User: The target is lipid A biosynthesis lauroyl acyltransferase from Xanthomonadaceae, possibly just one domain of it: MLAPISKVAGAVYWSVSAESRQIILDNLSLCFPELSERARVDMGRASLAQAVLGYLEKGRWWFGDASTQPCVVDGLEHLQQLTSAGRGVLLLGFHFSDMETAVQLLNERIPLCAMYMRRPNPLVDAASRRSRGRRQLTMIERSDVRGVLSALRDGAVMWFAPDQEYRDRNQVPAPFFGMVLNTLSSATRLVKLSGAAVVAFTHHRERDGCRISLSPPLEGFGEDPAADAMRVNRILEEAIRRNPSAYFWINRRLRGHSVAAQA

The starting binder is a 121-residue nanobody: EVQLVESGGGVVQPGGSLRLSCAASGFTIRDFRNYWYRQAAGIERELIASILRKGTTLYVDSVKGRFTISRDNSENTMYLQMNSLRAEDTGLYYCAALGGLPGEPPATLYWGQGTLVTVSS

Predicted complex (target, then binder):
Amino acid sequence: MLAPISKVAGAVYWSVSAESRQIILDNLSLCFPELSERARVDMGRASLAQAVLGYLEKGRWWFGDASTQPCVVDGLEHLQQLTSAGRGVLLLGFHFSDMETAVQLLNERIPLCAMYMRRPNPLVDAASRRSRGRRQLTMIERSDVRGVLSALRDGAVMWFAPDQEYRDRNQVPAPFFGMVLNTLSSATRLVKLSGAAVVAFTHHRERDGCRISLSPPLEGFGEDPAADAMRVNRILEEAIRRNPSAYFWINRRLRGHSVAAQA
Amino acid sequence: EVQLVESGGGVVQPGGSLRLSCAASGFTIRDFRNYWYRQAAGIERELIASILRKGTTLYVDSVKGRFTISRDNSENTMYLQMNSLRAEDTGLYYCAALGGLPGEPPATLYWGQGTLVTVSS
């Protein structure tokens, strides 16, 4: 039901919002220069439809309960082994359109904490926090470094999505789609100070459900901020290339780059 | 038989303090993640404070710095110290405990019956 509505609403949104359209096309031009202009436009339209679908799915979680939808979790044993040993986990997530559903469904299997930054819209921020708190998903501000470290040392599984534009002094240059992009390096320090493991958390929609993939612990994470940032960006690139229309392209992370700068 | 019983609610003036207790029976409170929720009239319950298994405490912004969650494992009791109370803190306060072994799916969420806190000028 939501998919047909999101396709229509996405088409309208594409038609009326030149700003969102331009942000998406600029980002796709930088990340997929090998595609034709028409292919990038088609991908952009599909991605906006999926972004609308993501907003509708958030609404289902805010005002209802979507916990009955099918969910397959590949690699859940990796988290289970870590939490049984009392070890905290930094769970690396990314801003794909099905993110809210994936996070909420994983939380039903393994209780999560989530690092967050306040959203500009206070109503959306409050609704998101209330929906997650209703399901015992505790949220911690990213700026509360002491609280984050304490939860990780307590053995929490801490969801964090480092793939948006953040104002943070802990950034390093790292490759991303052939560009060099300032990338958050704070995960290295959090892991080093807490002893937490790092697990990559990716997901995608299936017909009427969600499929979640959890990696084995990332070996050697926590020693070299540049190497860690490169690994995070590579994981994200691979996830995007598997399902590029599912990524939330309405973001300004790539602002200031140009197609002529790519190799 | 698992029970959570809240106590300590009452009427207090703005700026005042109350201490809520949540006595657990039928399980060991230290084995659970413990929570305080509050419910204002006409609104769904809101998570306001958490205490994790090893004692890490977490708060929502609206209570951070004013409320303190704590646990006394020898008395199998959880507490919420509420200071600098405001009119918007009025509501039913519930304790909750989420059971399950580390690394296992959550087994059960237990709720208390609630204790009323009224902050009136």

Where does it sit on the target?

Expert: Every structure and outcome here is computed, and none is measured. Numbering is sequential along each chain, with no antibody scheme.

The binder's CDR2 lies against a target helix bearing Ser150, Ala151 and Asp154, and reaches the strand residues Thr138 and Ile140. CDR3 covers target Arg109, Pro111 and Gln136. Binder Tyr35 and Tyr37 also meet Gln136, and charged framework residues add salt bridges. This design is the current lead until a candidate beats it.

User: Is the candidate with T56Y and P106L predicted to be the better binder here?

Expert: No, it is predicted to be far worse. In the current lead, CDR2's Thr56 hydrogen-bonds to target Ser150 and Asp154 and nestles against Ala151, while CDR3's Pro106 rests on target Arg109 and Pro111. The candidate has no reliable placement on the target, so its contacts are unknown, and this pair cannot show which mutation is responsible.

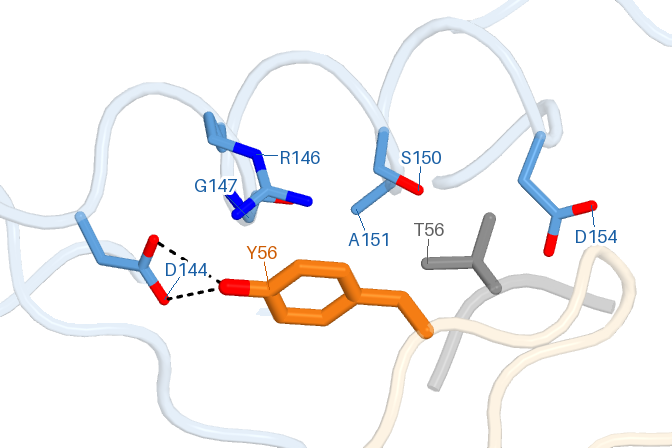
T56Y, with the old side chain in gray, the new one in orange, and target Asp144, Arg146, Gly147, Ser150, Ala151 and Asp154 in blue. Each close-up shows one of several predicted models, with close polar atoms joined by dashes; a bond that most other predictions lack is treated as absent in the text.

User: Would you expect T56Y alone to help this binder engage the target?

Expert: No, it is expected to hinder engagement. Tyr56 finds hydrogen bonds to target Asp144 and the Gly147 backbone, but gives up threonine's bonds to Ser150 and Asp154. The binder shifts, and although it gains some contacts elsewhere, its Gly55 loses a backbone bond to Asp154 and its Leu58 leaves Thr138. The ring is probably too large for the niche that threonine fills.

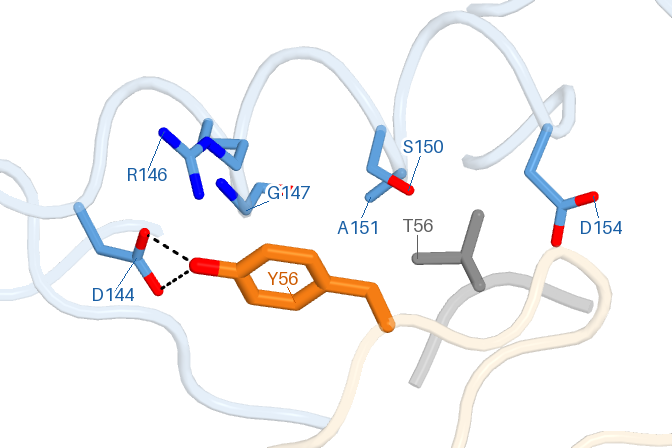
T56Y beside target Asp144, Arg146, Gly147, Ser150, Ala151 and Asp154.

User: Would T56M help or hurt the interaction?

Expert: It is predicted to hurt badly, and no convincing complex emerges. Methionine is flexible, but it is longer than threonine and has no hydroxyl to offer target Ser150 or Asp154. Together with the tyrosine result, this suggests that the position needs a short side chain that hydrogen-bonds close to the backbone.

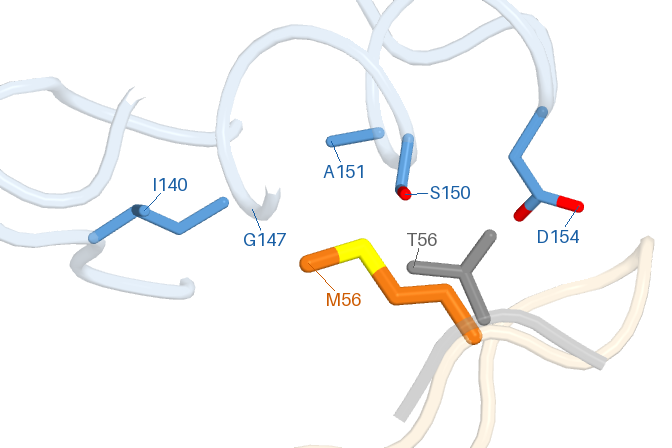
T56M with target Ile140, Gly147, Ser150, Ala151 and Asp154.

User: Were the binder to carry L58T and L98N, how would it fare relative to the current lead?

Expert: Likely far worse, by the prediction. Leu58 in CDR2 lies on target Thr138 and Ile140, and Leu98 in CDR3 lies on Pro111 and Gln136. Both replacements are more polar, and the candidate cannot be placed with confidence. Lost hydrophobic packing is a plausible cause, though the two effects cannot be separated.

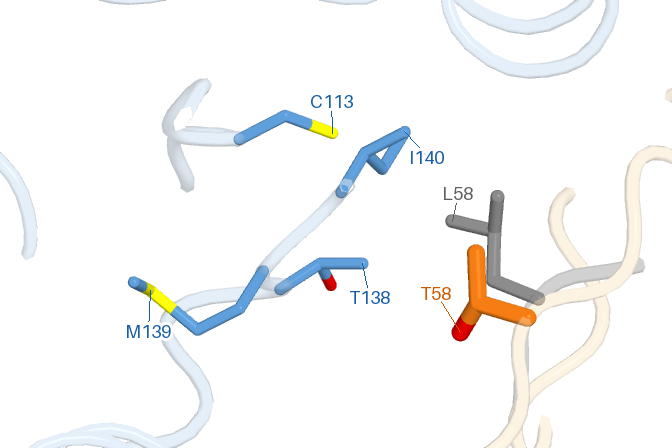
L58T with target Cys113, Thr138, Met139 and Ile140.

User: Can you tell me how binding shifts, if at all, with L98A and L109E?

Expert: Predicted binding shifts sharply downward. Both CDR3 leucines press against target Gln136, and Leu98 also meets Pro111. Alanine removes most of one side chain, while glutamate puts a charge in place of the other. Either could spoil this patch, but there is no dependable model of the new contacts.

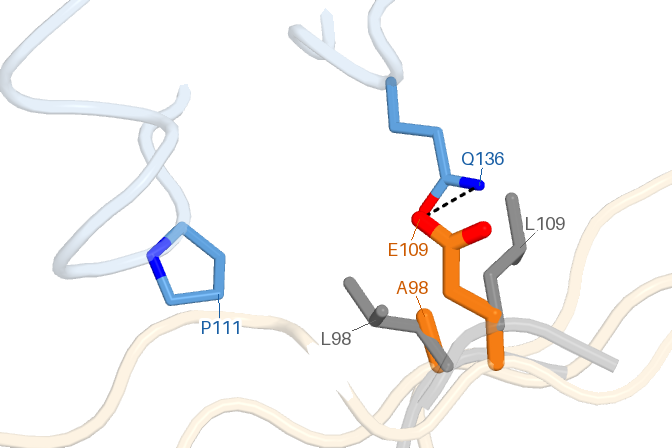
L98A and L109E with target Pro111 and Gln136.

User: If we make S50Y, do we lose affinity?

Expert: Yes, predicted affinity falls steeply. Ser50 in CDR2 only grazes target Thr138, and with tyrosine there the binder finds no well-defined position. A light contact need not mean spare room, and the ring may crowd the target strand.

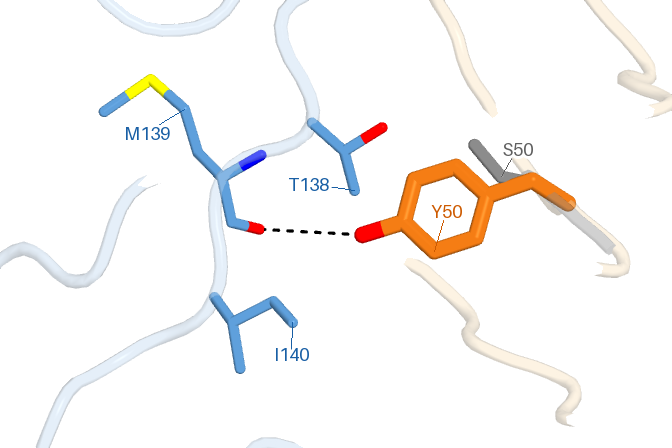
S50Y with target Thr138, Met139 and Ile140.

User: Is the G55A candidate predicted to be the better binder?

Expert: No, it is predicted to be worse. Gly55 in CDR2 hydrogen-bonds through its backbone to target Asp154, and the alanine candidate's placement is too uncertain to read. Glycine allows backbone angles that other residues resist, so even a methyl group may distort the turn that presents this bond.

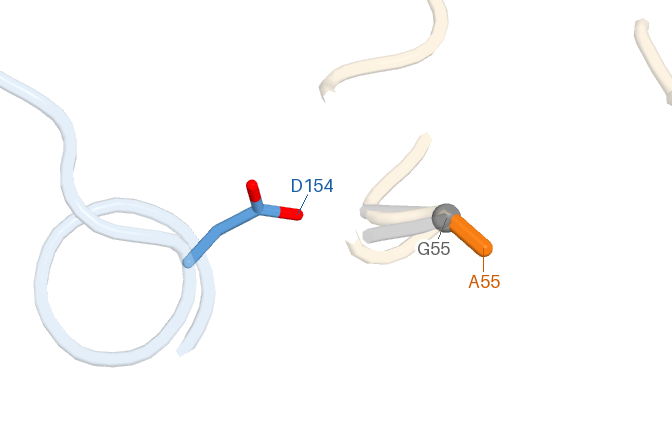
G55A beside target Asp154.

User: Would you expect L98I to help engagement?

Expert: No, the prediction is that it hinders engagement. Leu98 touches target Pro111 and Gln136, whereas Ile98 holds no consistent contact. The binder moves, and its framework Glu44 picks up target Ser67, evidently without making up the loss. The two side chains are the same size and similarly hydrophobic, so shape seems to matter here.

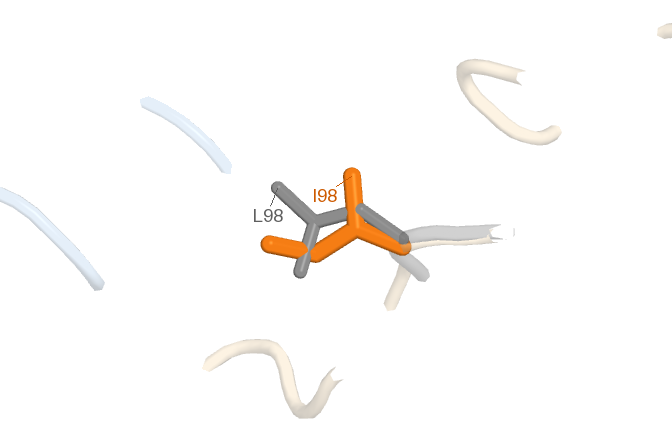
L98I, with the old binder laid onto the new pose and no target residue near enough to draw.

User: Would S50N help or hurt?

Expert: Neither, really: predicted binding is about the same. Asn50 turns serine's faint contact with target Thr138 into a hydrogen bond, and the binder shifts so that its Arg33 leans on Pro111. The new bond may only repay the cost of taking polar groups out of water. The position tolerates asparagine far better than tyrosine, but the current lead keeps serine.

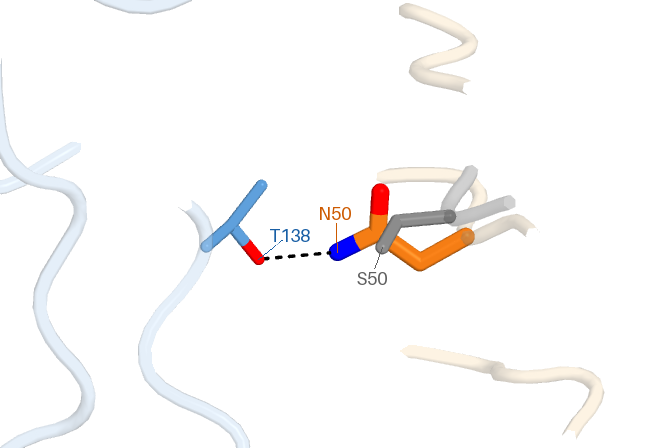
S50N beside target Thr138.

User: Were the binder to carry R53K, how would it fare?

Expert: It is predicted to be on par with the current lead. Arginine and lysine at this CDR2 position both just brush target Asp154, although the binder's placement changes. Keeping the positive charge at a marginal contact plausibly alters little. The starting design remains the current lead.

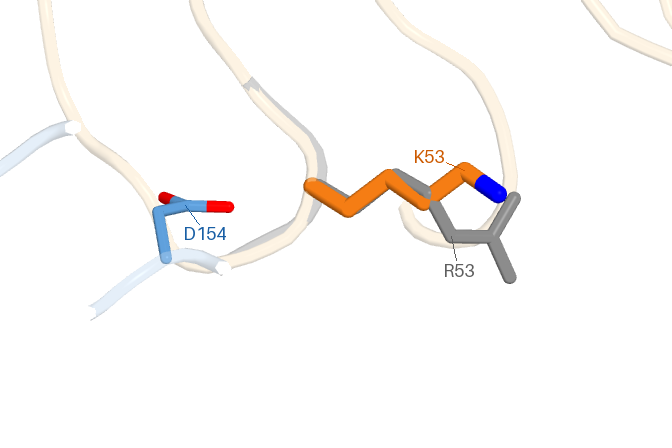
R53K beside target Asp154.

User: How does binding shift, if at all, with L52F?

Expert: Predicted binding shifts upward. Leu52 in CDR2 sits against target Ala151 and Asp154. With Phe52 the binder resettles, keeping Asp154 and trading Ala151 for Cys113 on a strand. The broader ring probably fills the space between helix and strand more fully. This candidate becomes the current lead.

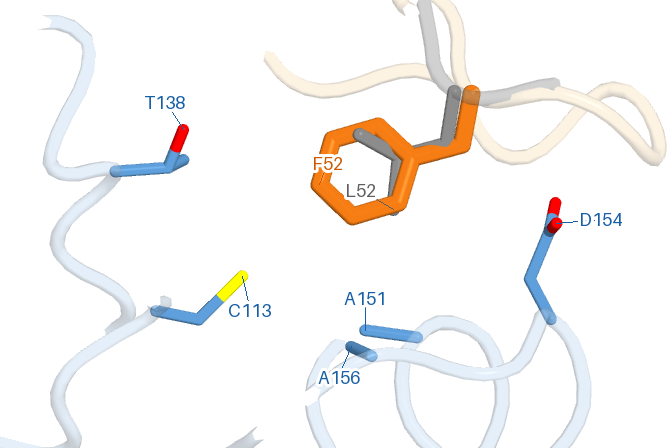
L52F with target Cys113, Thr138, Ala151, Asp154 and Ala156.

User: If we add R33W and L98V, do we lose affinity?

Expert: No, we gain predicted affinity. Arg33 in CDR1 only skims target Pro111, Leu112, Cys113 and Ala156, whereas Trp33 settles onto Pro111. Val98 keeps leucine's contact with Gln136 but lets go of Pro111. Elsewhere, binder Glu46 gains a salt bridge to target Arg130, and Phe52 now reaches Ala151.

Aromatic rings pair well with proline, and the smaller valine may leave room for tryptophan, but neither mutation can be credited alone. Both join Phe52 in the current lead.

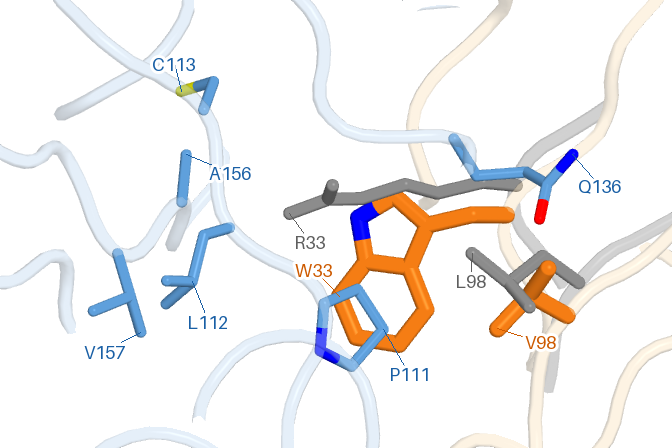
R33W and L98V with target Pro111, Leu112, Cys113, Gln136, Ala156 and Val157.

User: Is the W33M candidate predicted to be the better binder?

Expert: No, it is predicted to be far worse. With methionine replacing the ring that covers target Pro111, no trustworthy arrangement appears. Hydrophobic character alone seems insufficient, and the current lead probably relies on tryptophan's broad, flat face. Trp33 stays.

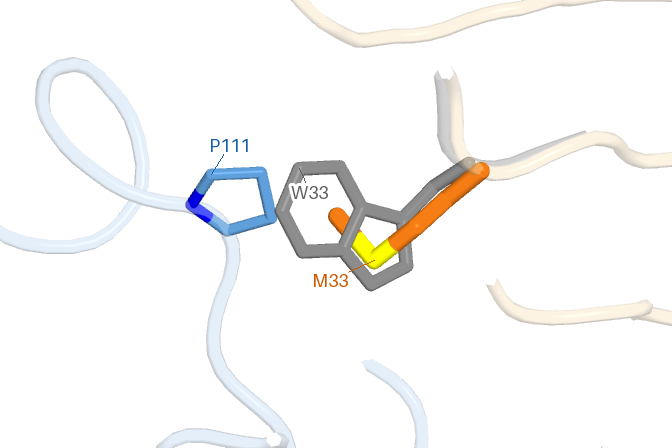
W33M beside target Pro111, with the variant laid onto the earlier design's pose.

User: Would you expect A107D to help the binder engage the target?

Expert: No, it is expected to hinder engagement severely. Ala107 in CDR3 tucks against target Glu108, Arg109 and Pro111. The aspartate candidate has no credible docked structure, so the cause is an inference: a larger, negative side chain may be hard to bury near Glu108, even with Arg109 close by. The current lead keeps alanine.

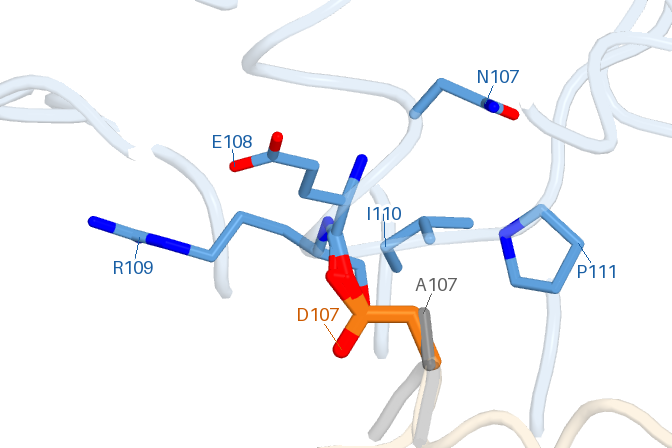
A107D with target Asn107, Glu108, Arg109, Ile110 and Pro111.

User: Would P106L, added by itself to the current lead, help or hurt?

Expert: It is predicted to help greatly. In the current lead, Pro106 makes only glancing contact with target Gln80 and Arg109. Leu106 packs against Thr83 and Ile110, while binder Trp33 also gains Thr83 and Arg53 hydrogen-bonds to that residue's backbone. Leucine seems to reach nonpolar surface that proline misses, and it may also let CDR3 relax. The mutation is kept.

P106L is also part of the poorly ranked pair with T56Y. That partner is unfavorable alone and the surrounding binder differs, so a losing pair need not condemn both of its members.

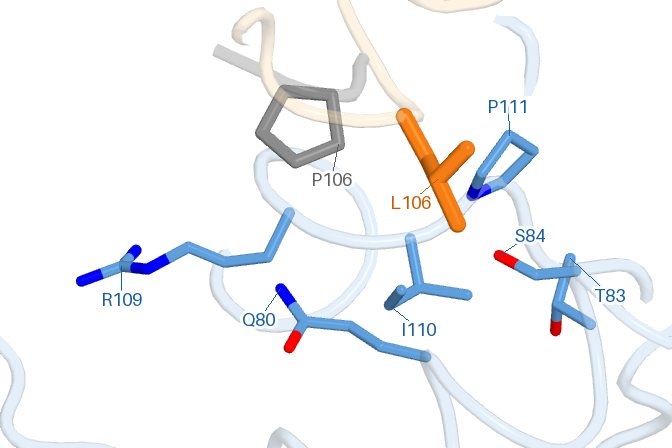
P106L with target Gln80, Thr83, Ser84, Arg109, Ile110 and Pro111.

User: Which candidate ranks best overall?

Expert: The one carrying R33W, L52F, L98V and P106L. It is predicted to bind far better than the starting design, and its interface is modelled with confidence.

Its sequence is: EVQLVESGGGVVQPGGSLRLSCAASGFTIRDFWNYWYRQAAGIERELIASIFRKGTTLYVDSVKGRFTISRDNSENTMYLQMNSLRAEDTGLYYCAAVGGLPGEPLATLYWGQGTLVTVSS

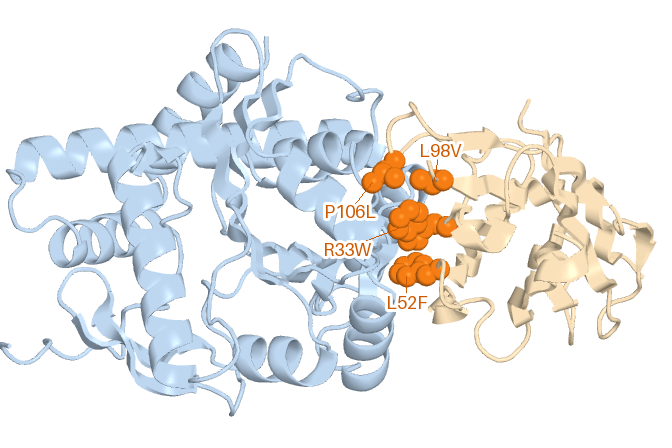
The whole final complex, with the target in pale blue, the binder in pale orange and the side chains that differ from the start as orange spheres.

User: What does this target want from a binder?

Expert: The predictions favor a compact polar anchor surrounded by well-fitted hydrophobic side chains. The anchor is CDR2, where the backbone from Arg53 to Thr56 hydrogen-bonds to target Asp154, and Thr56 also bonds to Ser150. Glycine is preferred at binder position 55 and threonine at 56. Beside them, an aromatic Phe52 covers target Thr138, Ala151, Asp154 and Ala156 in the final model, and Leu58 lies on Thr138 and Ile140.

Around target Thr83, Ile110 and Pro111, they favor a broad ring at binder position 33, leucine at 106 and a small, uncharged residue at 107. Valine suits position 98 when paired with Trp33, and in the final model it touches both Pro111 and Gln136. Binder Tyr35, Tyr37 and Leu109 also gather around Gln136. Framework Glu46 and Asp61 form salt bridges with target arginines, though no candidate tests their worth.

The predictions disfavor long or bulky side chains at binder position 56, a large ring at 50, alanine at 55, methionine at 33 and a negative charge at 107. Isoleucine at 98 ranks below the starting leucine, and the paired mutations that put smaller or more polar residues in place of the leucines at 58, 98 and 109 rank far below the start.